User: What surface of the bacterial DUF3363 domain-containing protein does this nanobody cover?

Target: MALRPCNRELAQAAKDIAADTGLAHRPVADGQRVAGIYRRSVMLASGRYTMLDDGMGFSLVPWKPVIEQRLGQQLAATVRGGGVSWEIGRQRGPAVG

Starting nanobody: EVQLVESGGGLVQTGGSLRLSCTASGSISIFFFMGWYRQVPGTQYELVAGIYSNGRTFYEDSVKGRFTISRDNAKNTLYLQMNSLKPEDTGMYYCAGFGFRTLSRSWGQGTQVTVSS

Co-folded model of the target and the binder:
């Protein structure tokens, strides 16, 4: 299978982030569940991607609006068939006292 | 579930220091990540500083060099040493802990930090 152009763009973004942060890039396999802290997003021609940092390295996962309010917080995602399924949990911040 | 309780907030002058504590009702070793978050009303929560279970730390750019996060697993306590405080640091500070596999989340009720000019 020939690589899609977005794979090259994504690989370059991962190299840039690794150089900038010193973190190891952990590529996401199809069907793989990844989790981590949502550190930032990057905008590529193929779409917006989310940097998840689990302390050992980082993964880049397609962004969706459902995670907009979760910057700096824990998230998990499963990437399959070019799509993404986000697990965001019920609580996005402290309970108001 | 693990409850988190913050303490150490207060009123301090610009240039002053505060040490925040976050004490857990159980073992903090269950968290792959713990962090301090702050909020000024009407804004989103900002991750100020964090620490992963392997000891690696994260600091928001505006606090780097002034704030130090640390934890003591034996005391089940997370700390934030805040030095050279500025009025911009004013806000409610929350402690949070996140479990990796279960996506479990623990948040404290917050402690107020007010920095006067």
């Amino acid at each position: 299978m020939a690589l899609r152009p977005c794979n090259r763009e994504l690989a370059q973004a991962a190299k840039d982030i690794a150089a900038d942060t010193g973190l190891a890039h952990r590529p996401v396999a199809d069907g793989q569940r990844v989790a981590g802290i949502y550190r930032r997003s990057v905008m590529l021609a193929s779409g917006r991607y989310t940097m998840l940092d689990d302390g050992m390295g980082f993964s880049l996962v397609p962004w969706k609006p459902v995670i907009e309010q979760r910057l700096g917080q824990q998230l998990a995602a499963t990437v399959r068939g070019g799509g993404v399924s986000w697990e965001i949990g019920r609580q996005r911040g402290p309970a108001v006292g | 579930e693990v409850q988190l309780v913050e303490s150490g907030g207060g009123l301090v002058q610009t240039g002053g220091s505060l040490r925040l504590s976050c004490t857990a009702s159980g073992s903090i070793s269950i968290f792959f990540f713990m962090g301090w978050y702050r909020q000024v009303p009407g804004t989103q929560y900002e991750l100020v500083a964090g620490i992963y279970s392997n000891g690696r730390t994260f600091y928001e750019d505006s606090v780097k060099g002034r704030f130090t996060i640390s934890r003591d697993n034996a005391k089940n306590t997370l700390y934030l040493q805040m030095n050279s405080l500025k009025p911009e640091d004013t806000g409610m500070y929350y402690c949070a802990g996140f479990g990796f596999r279960t996506l479990s989340r623990s948040w404290g009720q917050g402690t107020q930090v007010t920095v006067s000019s």

Expert: It covers strands around target Ile37 and Gln74, the Asp54–Gly55 loop, and a stretch near Pro94. The binder's CDR loops surround Ile37, while its framework meets target Gly72 and Pro94. Numbering is sequential along each chain. All structures and outcomes here are computed rather than measured, so real binding may differ.

User: What do Y52F in CDR2 and R105D in CDR3 do?

Expert: This mutant ranks better and becomes the reference, the design that further mutations build on. Phe52 loses tyrosine's hydrogen bonds to target Asp53 but still lies against Ile37 and Asp53–Gly55. Asp105 gives up arginine's hydrogen bonds but removes a positive charge near target Arg70, possibly easing repulsion. Either mutation could be responsible.

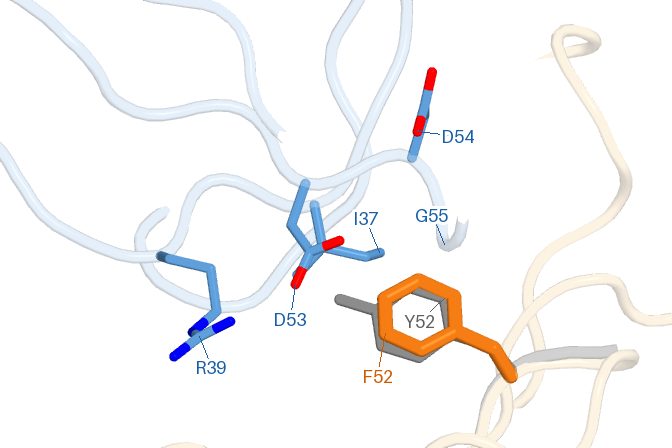
Y52F beside target Ile37 and Asp53–Gly55, with the old side chain gray, the new one orange and target residues blue. Throughout, dashed lines are the polar contacts of just the one model drawn; some don't hold up in repeat predictions, and the text doesn't count them.

User: What about F52Y with F58N, both in CDR2?

Expert: Predicted affinity falls. Tyr52 regains its hydrogen bonds to target Asp53, and Asn58 bonds to target Arg39. These may not repay the cost of burying polar groups or losing the Phe58 ring.

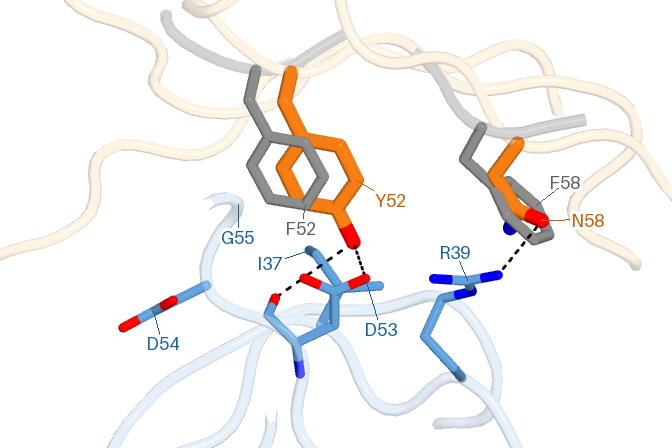
F52Y and F58N with target Ile37, Arg39 and Asp53.

User: And F58N with F33A in CDR1?

Expert: The mutant ranks far worse. It cannot be placed reliably on the target, so its contacts are unknown. Losing the Phe33 ring against target Ile37 is one plausible cause.

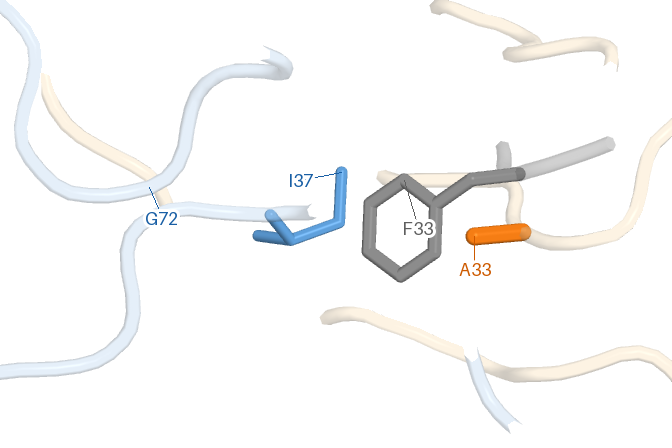
F33A with target Ile37 and Gly72.

User: How do S53N in CDR2 and G99Q in CDR3 fare?

Expert: This mutant is predicted to bind more tightly and becomes the reference. Binder position 53 has no lasting contact before or after, and position 99 keeps its backbone hydrogen bond to target Gln74. Binder Phe100 gains contact with target Ala35, hinting at a loop adjustment, but the contacts explain little.

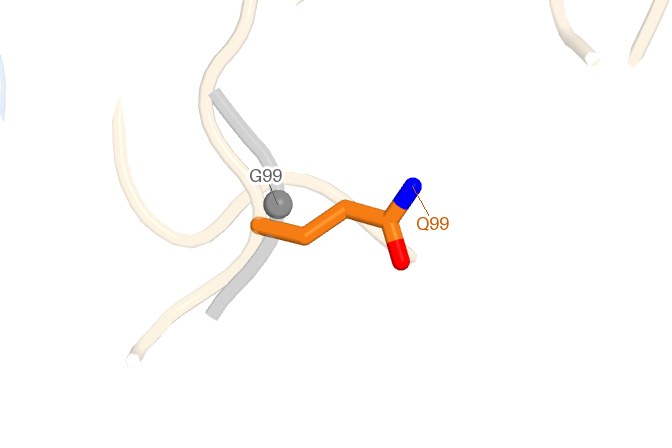
G99Q, with no target residue near enough to draw.

User: What happens with R56H in CDR2 and L103Y in CDR3?

Expert: It ranks worse. His56 loses arginine's salt bridge to target Asp53 and its contact with Leu23. Tyr103 hydrogen-bonds to target Arg33 but leaves Gln74, Leu75, Glu87 and Gly89, perhaps because a rigid ring fits there less well than leucine.

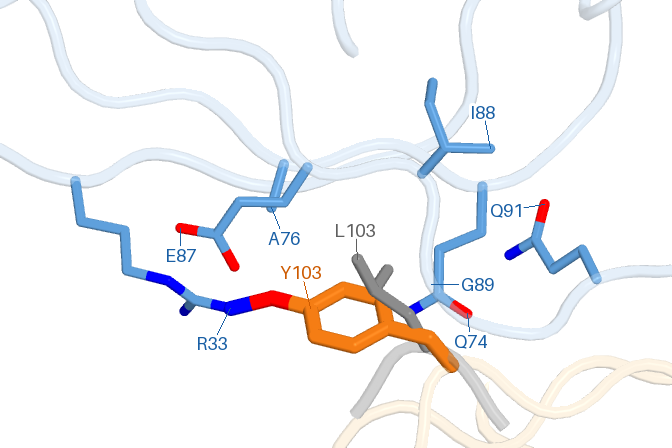
L103Y among target Arg33, Gln74, Ala76 and Glu87.

User: And F52L with R56I?

Expert: Predicted affinity falls sharply, and no dependable binding arrangement emerges. These aliphatic side chains probably replace neither the flat ring over the target's Asp53–Gly55 stretch nor the charge paired with Asp53.

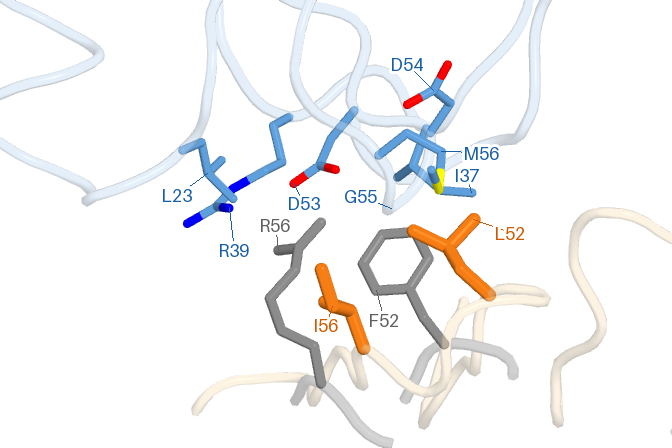
F52L and R56I with target Leu23, Ile37 and Asp53–Gly55.

User: What do F33I and L103M do?

Expert: The mutant is predicted to bind more weakly. Ile33 still touches target Ile37, and Met103 keeps much of leucine's packing while adding a backbone hydrogen bond to target Arg90. However, binder Phe32 and Phe52 both leave Ile37, suggesting a disturbed aromatic cluster.

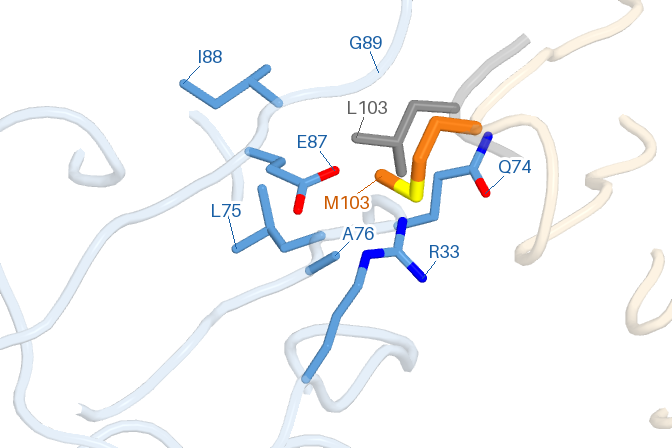
L103M beside target Gln74, Leu75, Ala76 and Gly89.

User: How about F32L in CDR1 with F52I?

Expert: That ranks far worse. Leu32 trades target Ile37, Asp54 and Gln74 for Met56, while Ile52 retains only target Gly55. Binder Asn54 also loses its hydrogen bond to Gly55. The smaller side chains seem to leave this patch poorly covered.

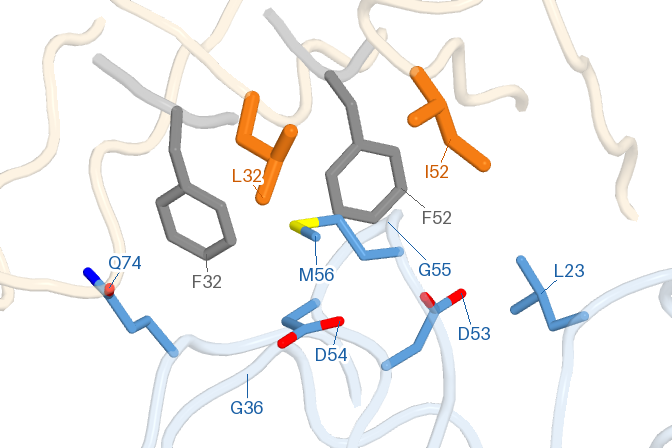
F52I and F32L with target Asp53–Met56 and Gln74.

User: And F58G with F98Y in CDR3?

Expert: Predicted affinity falls steeply. Tyr98 keeps phenylalanine's contacts with target Gln73 and Gln74, but Gly58 has no side chain to lay against target Arg39. That loss, or glycine's flexibility, may be to blame, though the new hydroxyl could also contribute.

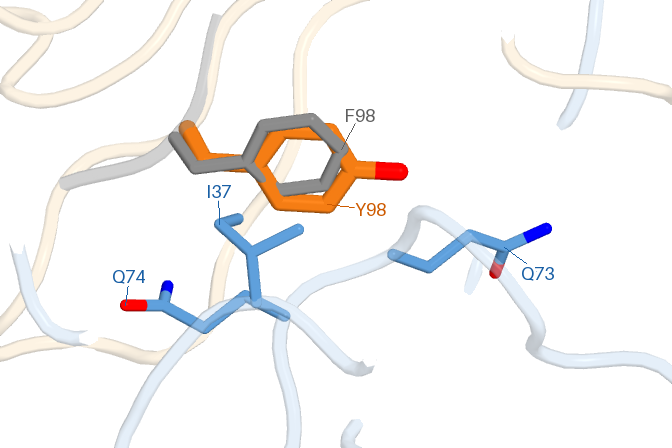
F98Y near target Ile37, Gln73 and Gln74.

User: What about T102S and D105R, both in CDR3?

Expert: This mutant ranks worse. Ser102 preserves the backbone hydrogen bond to target Gln74. Arg105 recovers bonds to target Gln73, Gln74 and Ile88 but again approaches Arg70, and binder Phe100 loses target Ala35 and Asp54. Repulsion and lost packing may outweigh the added bonds.

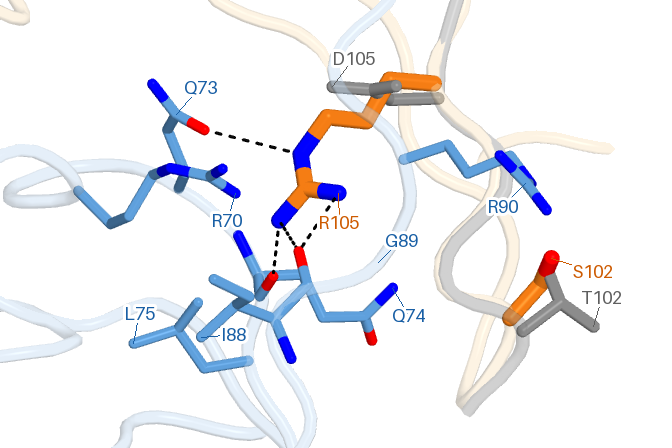
D105R and T102S with target Arg70, Gln73, Gln74 and Ile88.

User: What comes of F32N with F58Y?

Expert: Predicted affinity rises, making this the reference. Asn32 gives up phenylalanine's contacts with target Ile37, Asp54 and Gln74, while Tyr58 keeps a ring on target Arg39. Binder Phe98 now reaches Ile37, and binder Phe100 gains target Gly36 and a backbone hydrogen bond to Arg33. Binder Arg101 no longer holds its charge near Arg33. CDR3 may be settling into vacated space, but neither mutation is tested alone.

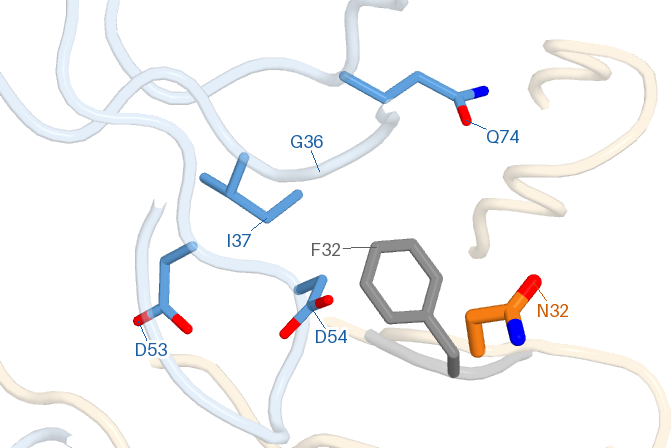
F32N with target Gly36, Ile37, Asp54 and Gln74.

User: And F33T with F52L?

Expert: The mutant is predicted to bind far more weakly. Its position on the target is too uncertain to assign contacts, but both mutations remove rings from target Ile37, probably undermining the hydrophobic center of the interface.

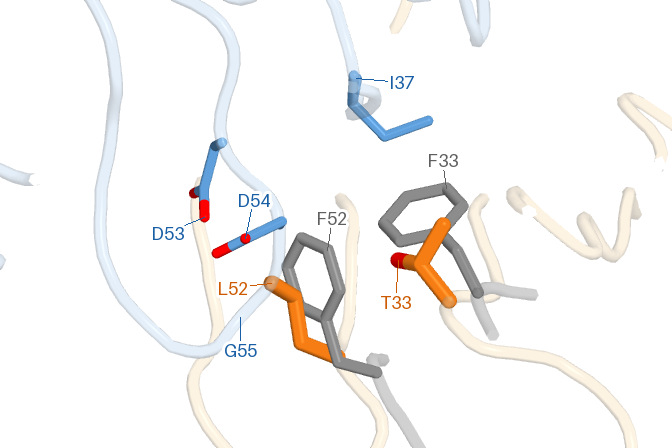
F52L and F33T beside target Ile37 and Asp53–Gly55.

User: How do N54T in CDR2 and F100W in CDR3 fare?

Expert: The ranking is about the same, so the reference stays. Thr54 keeps the hydrogen bond to the backbone of target Gly55. Trp100 covers target Ala35–Ile37, Asp54 and Gln74 as phenylalanine does, so a larger ring appears tolerated.

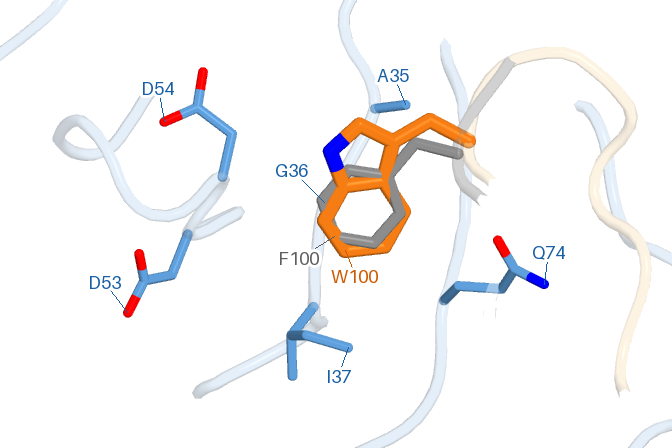
F100W with target Ala35–Ile37, Asp54 and Gln74.

User: What if N54T comes with S104T in CDR3?

Expert: Predicted affinity is essentially unchanged, and neither mutation is kept. Thr54 again bonds to target Gly55. Binder position 104 bonds to target Gln74 through its backbone, which either side chain allows. Binder Leu103 loses its own bond to Gln74 at no evident cost.

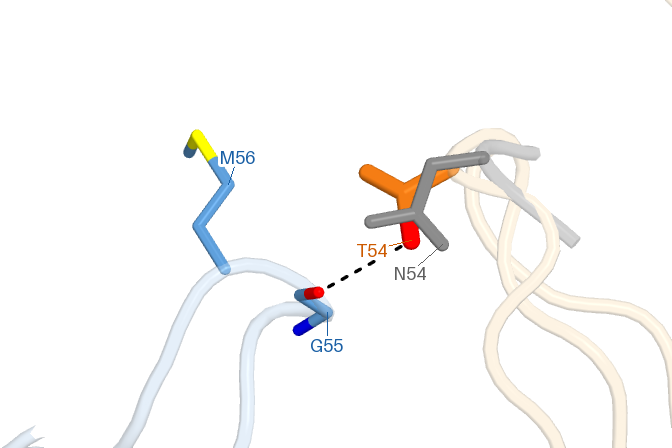
N54T beside target Gly55 and Met56.

User: And F100I with S104N?

Expert: It ranks worse. Asn104 retains the backbone bond to target Gln74. Ile100 still covers target Ala35–Ile37 but loses Asp54, Gln74 and the bond to Arg33, suggesting that isoleucine lacks a ring's reach.

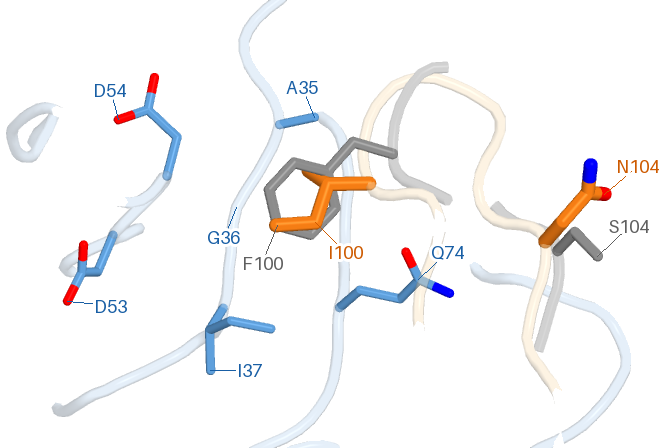
F100I and S104N with target Ala35–Ile37, Asp54 and Gln74.

User: What about F52S with F100N?

Expert: There is a large fall in predicted affinity. Ser52 touches only target Gly55, and binder Arg56 loses its salt bridge. Asn100 exchanges broad packing for hydrogen bonds to target Ala35, Asp54 and Gln74. Small polar groups appear to be poor substitutes for these rings.

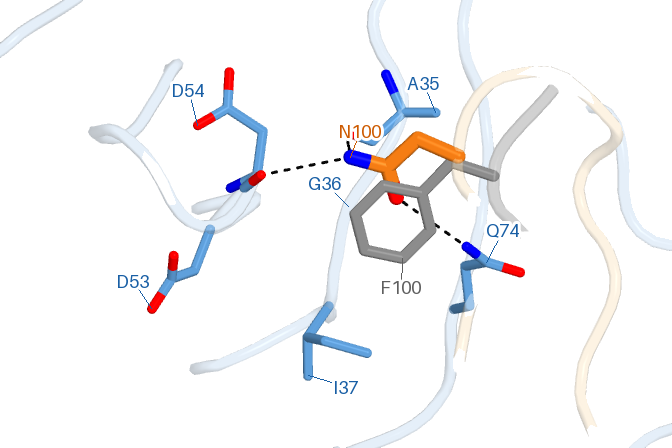
F100N near target Ala35, Ile37, Asp54 and Gln74.

User: How does F33V with F100L compare?

Expert: It ranks far worse. Val33 still meets target Ile37, but Leu100 holds only target Gly36 and Asp54, and binder Phe98 leaves target Gln73. Hydrophobicity without aromatic shape seems insufficient.

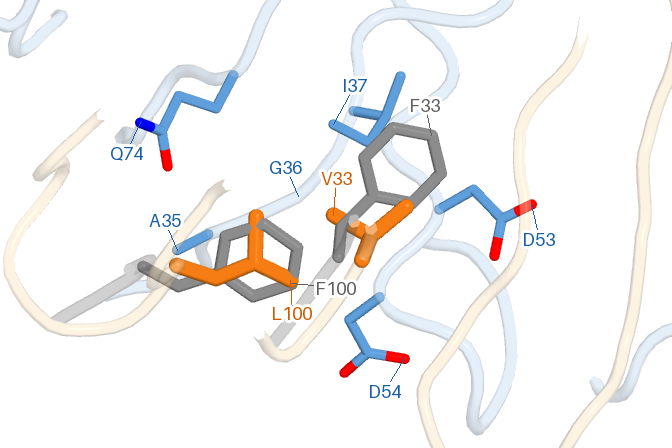
F100L and F33V with target Gly36, Ile37 and Asp54.

User: And N54V with D105E?

Expert: Predicted affinity holds about level, and the reference stands. Val54 only grazes the target, and both it and binder Arg56 lose hydrogen bonding to target Gly55. Glu105 swaps a bond to target Gln74 for contact with Gln91 while staying negative. Those bonds appear dispensable.

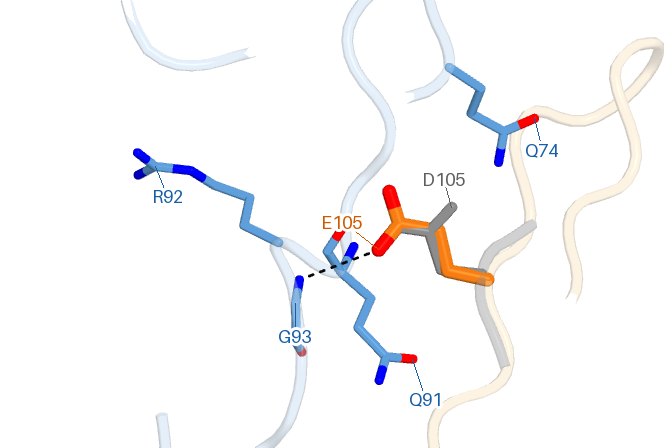
D105E near target Gln74 and Gln91–Gly93.

User: Which design ranks best overall?

Expert: The reference carrying F32N, Y52F, S53N, F58Y, G99Q and R105D. It ranks far better than the start, and its interface is predicted with confidence.

Its sequence is: EVQLVESGGGLVQTGGSLRLSCTASGSISIFNFMGWYRQVPGTQYELVAGIFNNGRTYYEDSVKGRFTISRDNAKNTLYLQMNSLKPEDTGMYYCAGFQFRTLSDSWGQGTQVTVSS

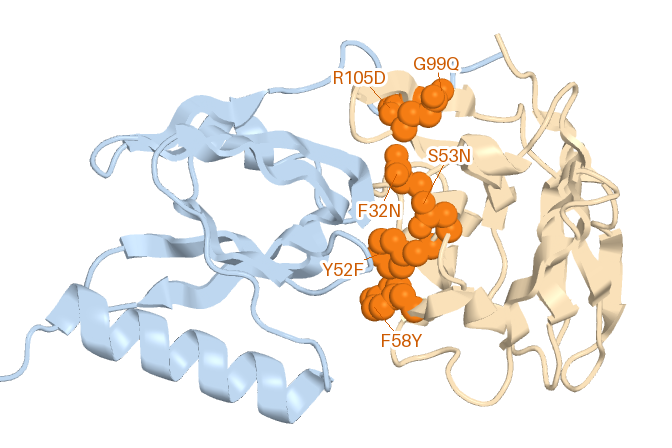
The whole final complex, with the target pale blue, the binder pale orange and side chains that differ from the start as orange spheres.

User: What does this target want from a binder?

Expert: The predictions favor aromatic rings around target Ile37, supplied by binder Phe33, Phe52, Phe98 and either Phe or Trp at 100. They also favor a ring at binder position 58 against target Arg39, Arg56 paired with target Asp53, and Leu103 along target Gln74–Ala76. The CDR3 backbone bonds to target Arg33 and Gln74, while framework aromatics cover target Gly72 and Pro94.

On the binder, position 105 seems to suit an acidic residue, position 32 needs no ring, and position 54 tolerates Thr or Val. The predictions argue against Arg105, against removing the rings at 33, 52, 58 or 100, and against trading broad packing for extra hydrogen bonds. Because the mutations come in pairs, each single-position preference remains an inference.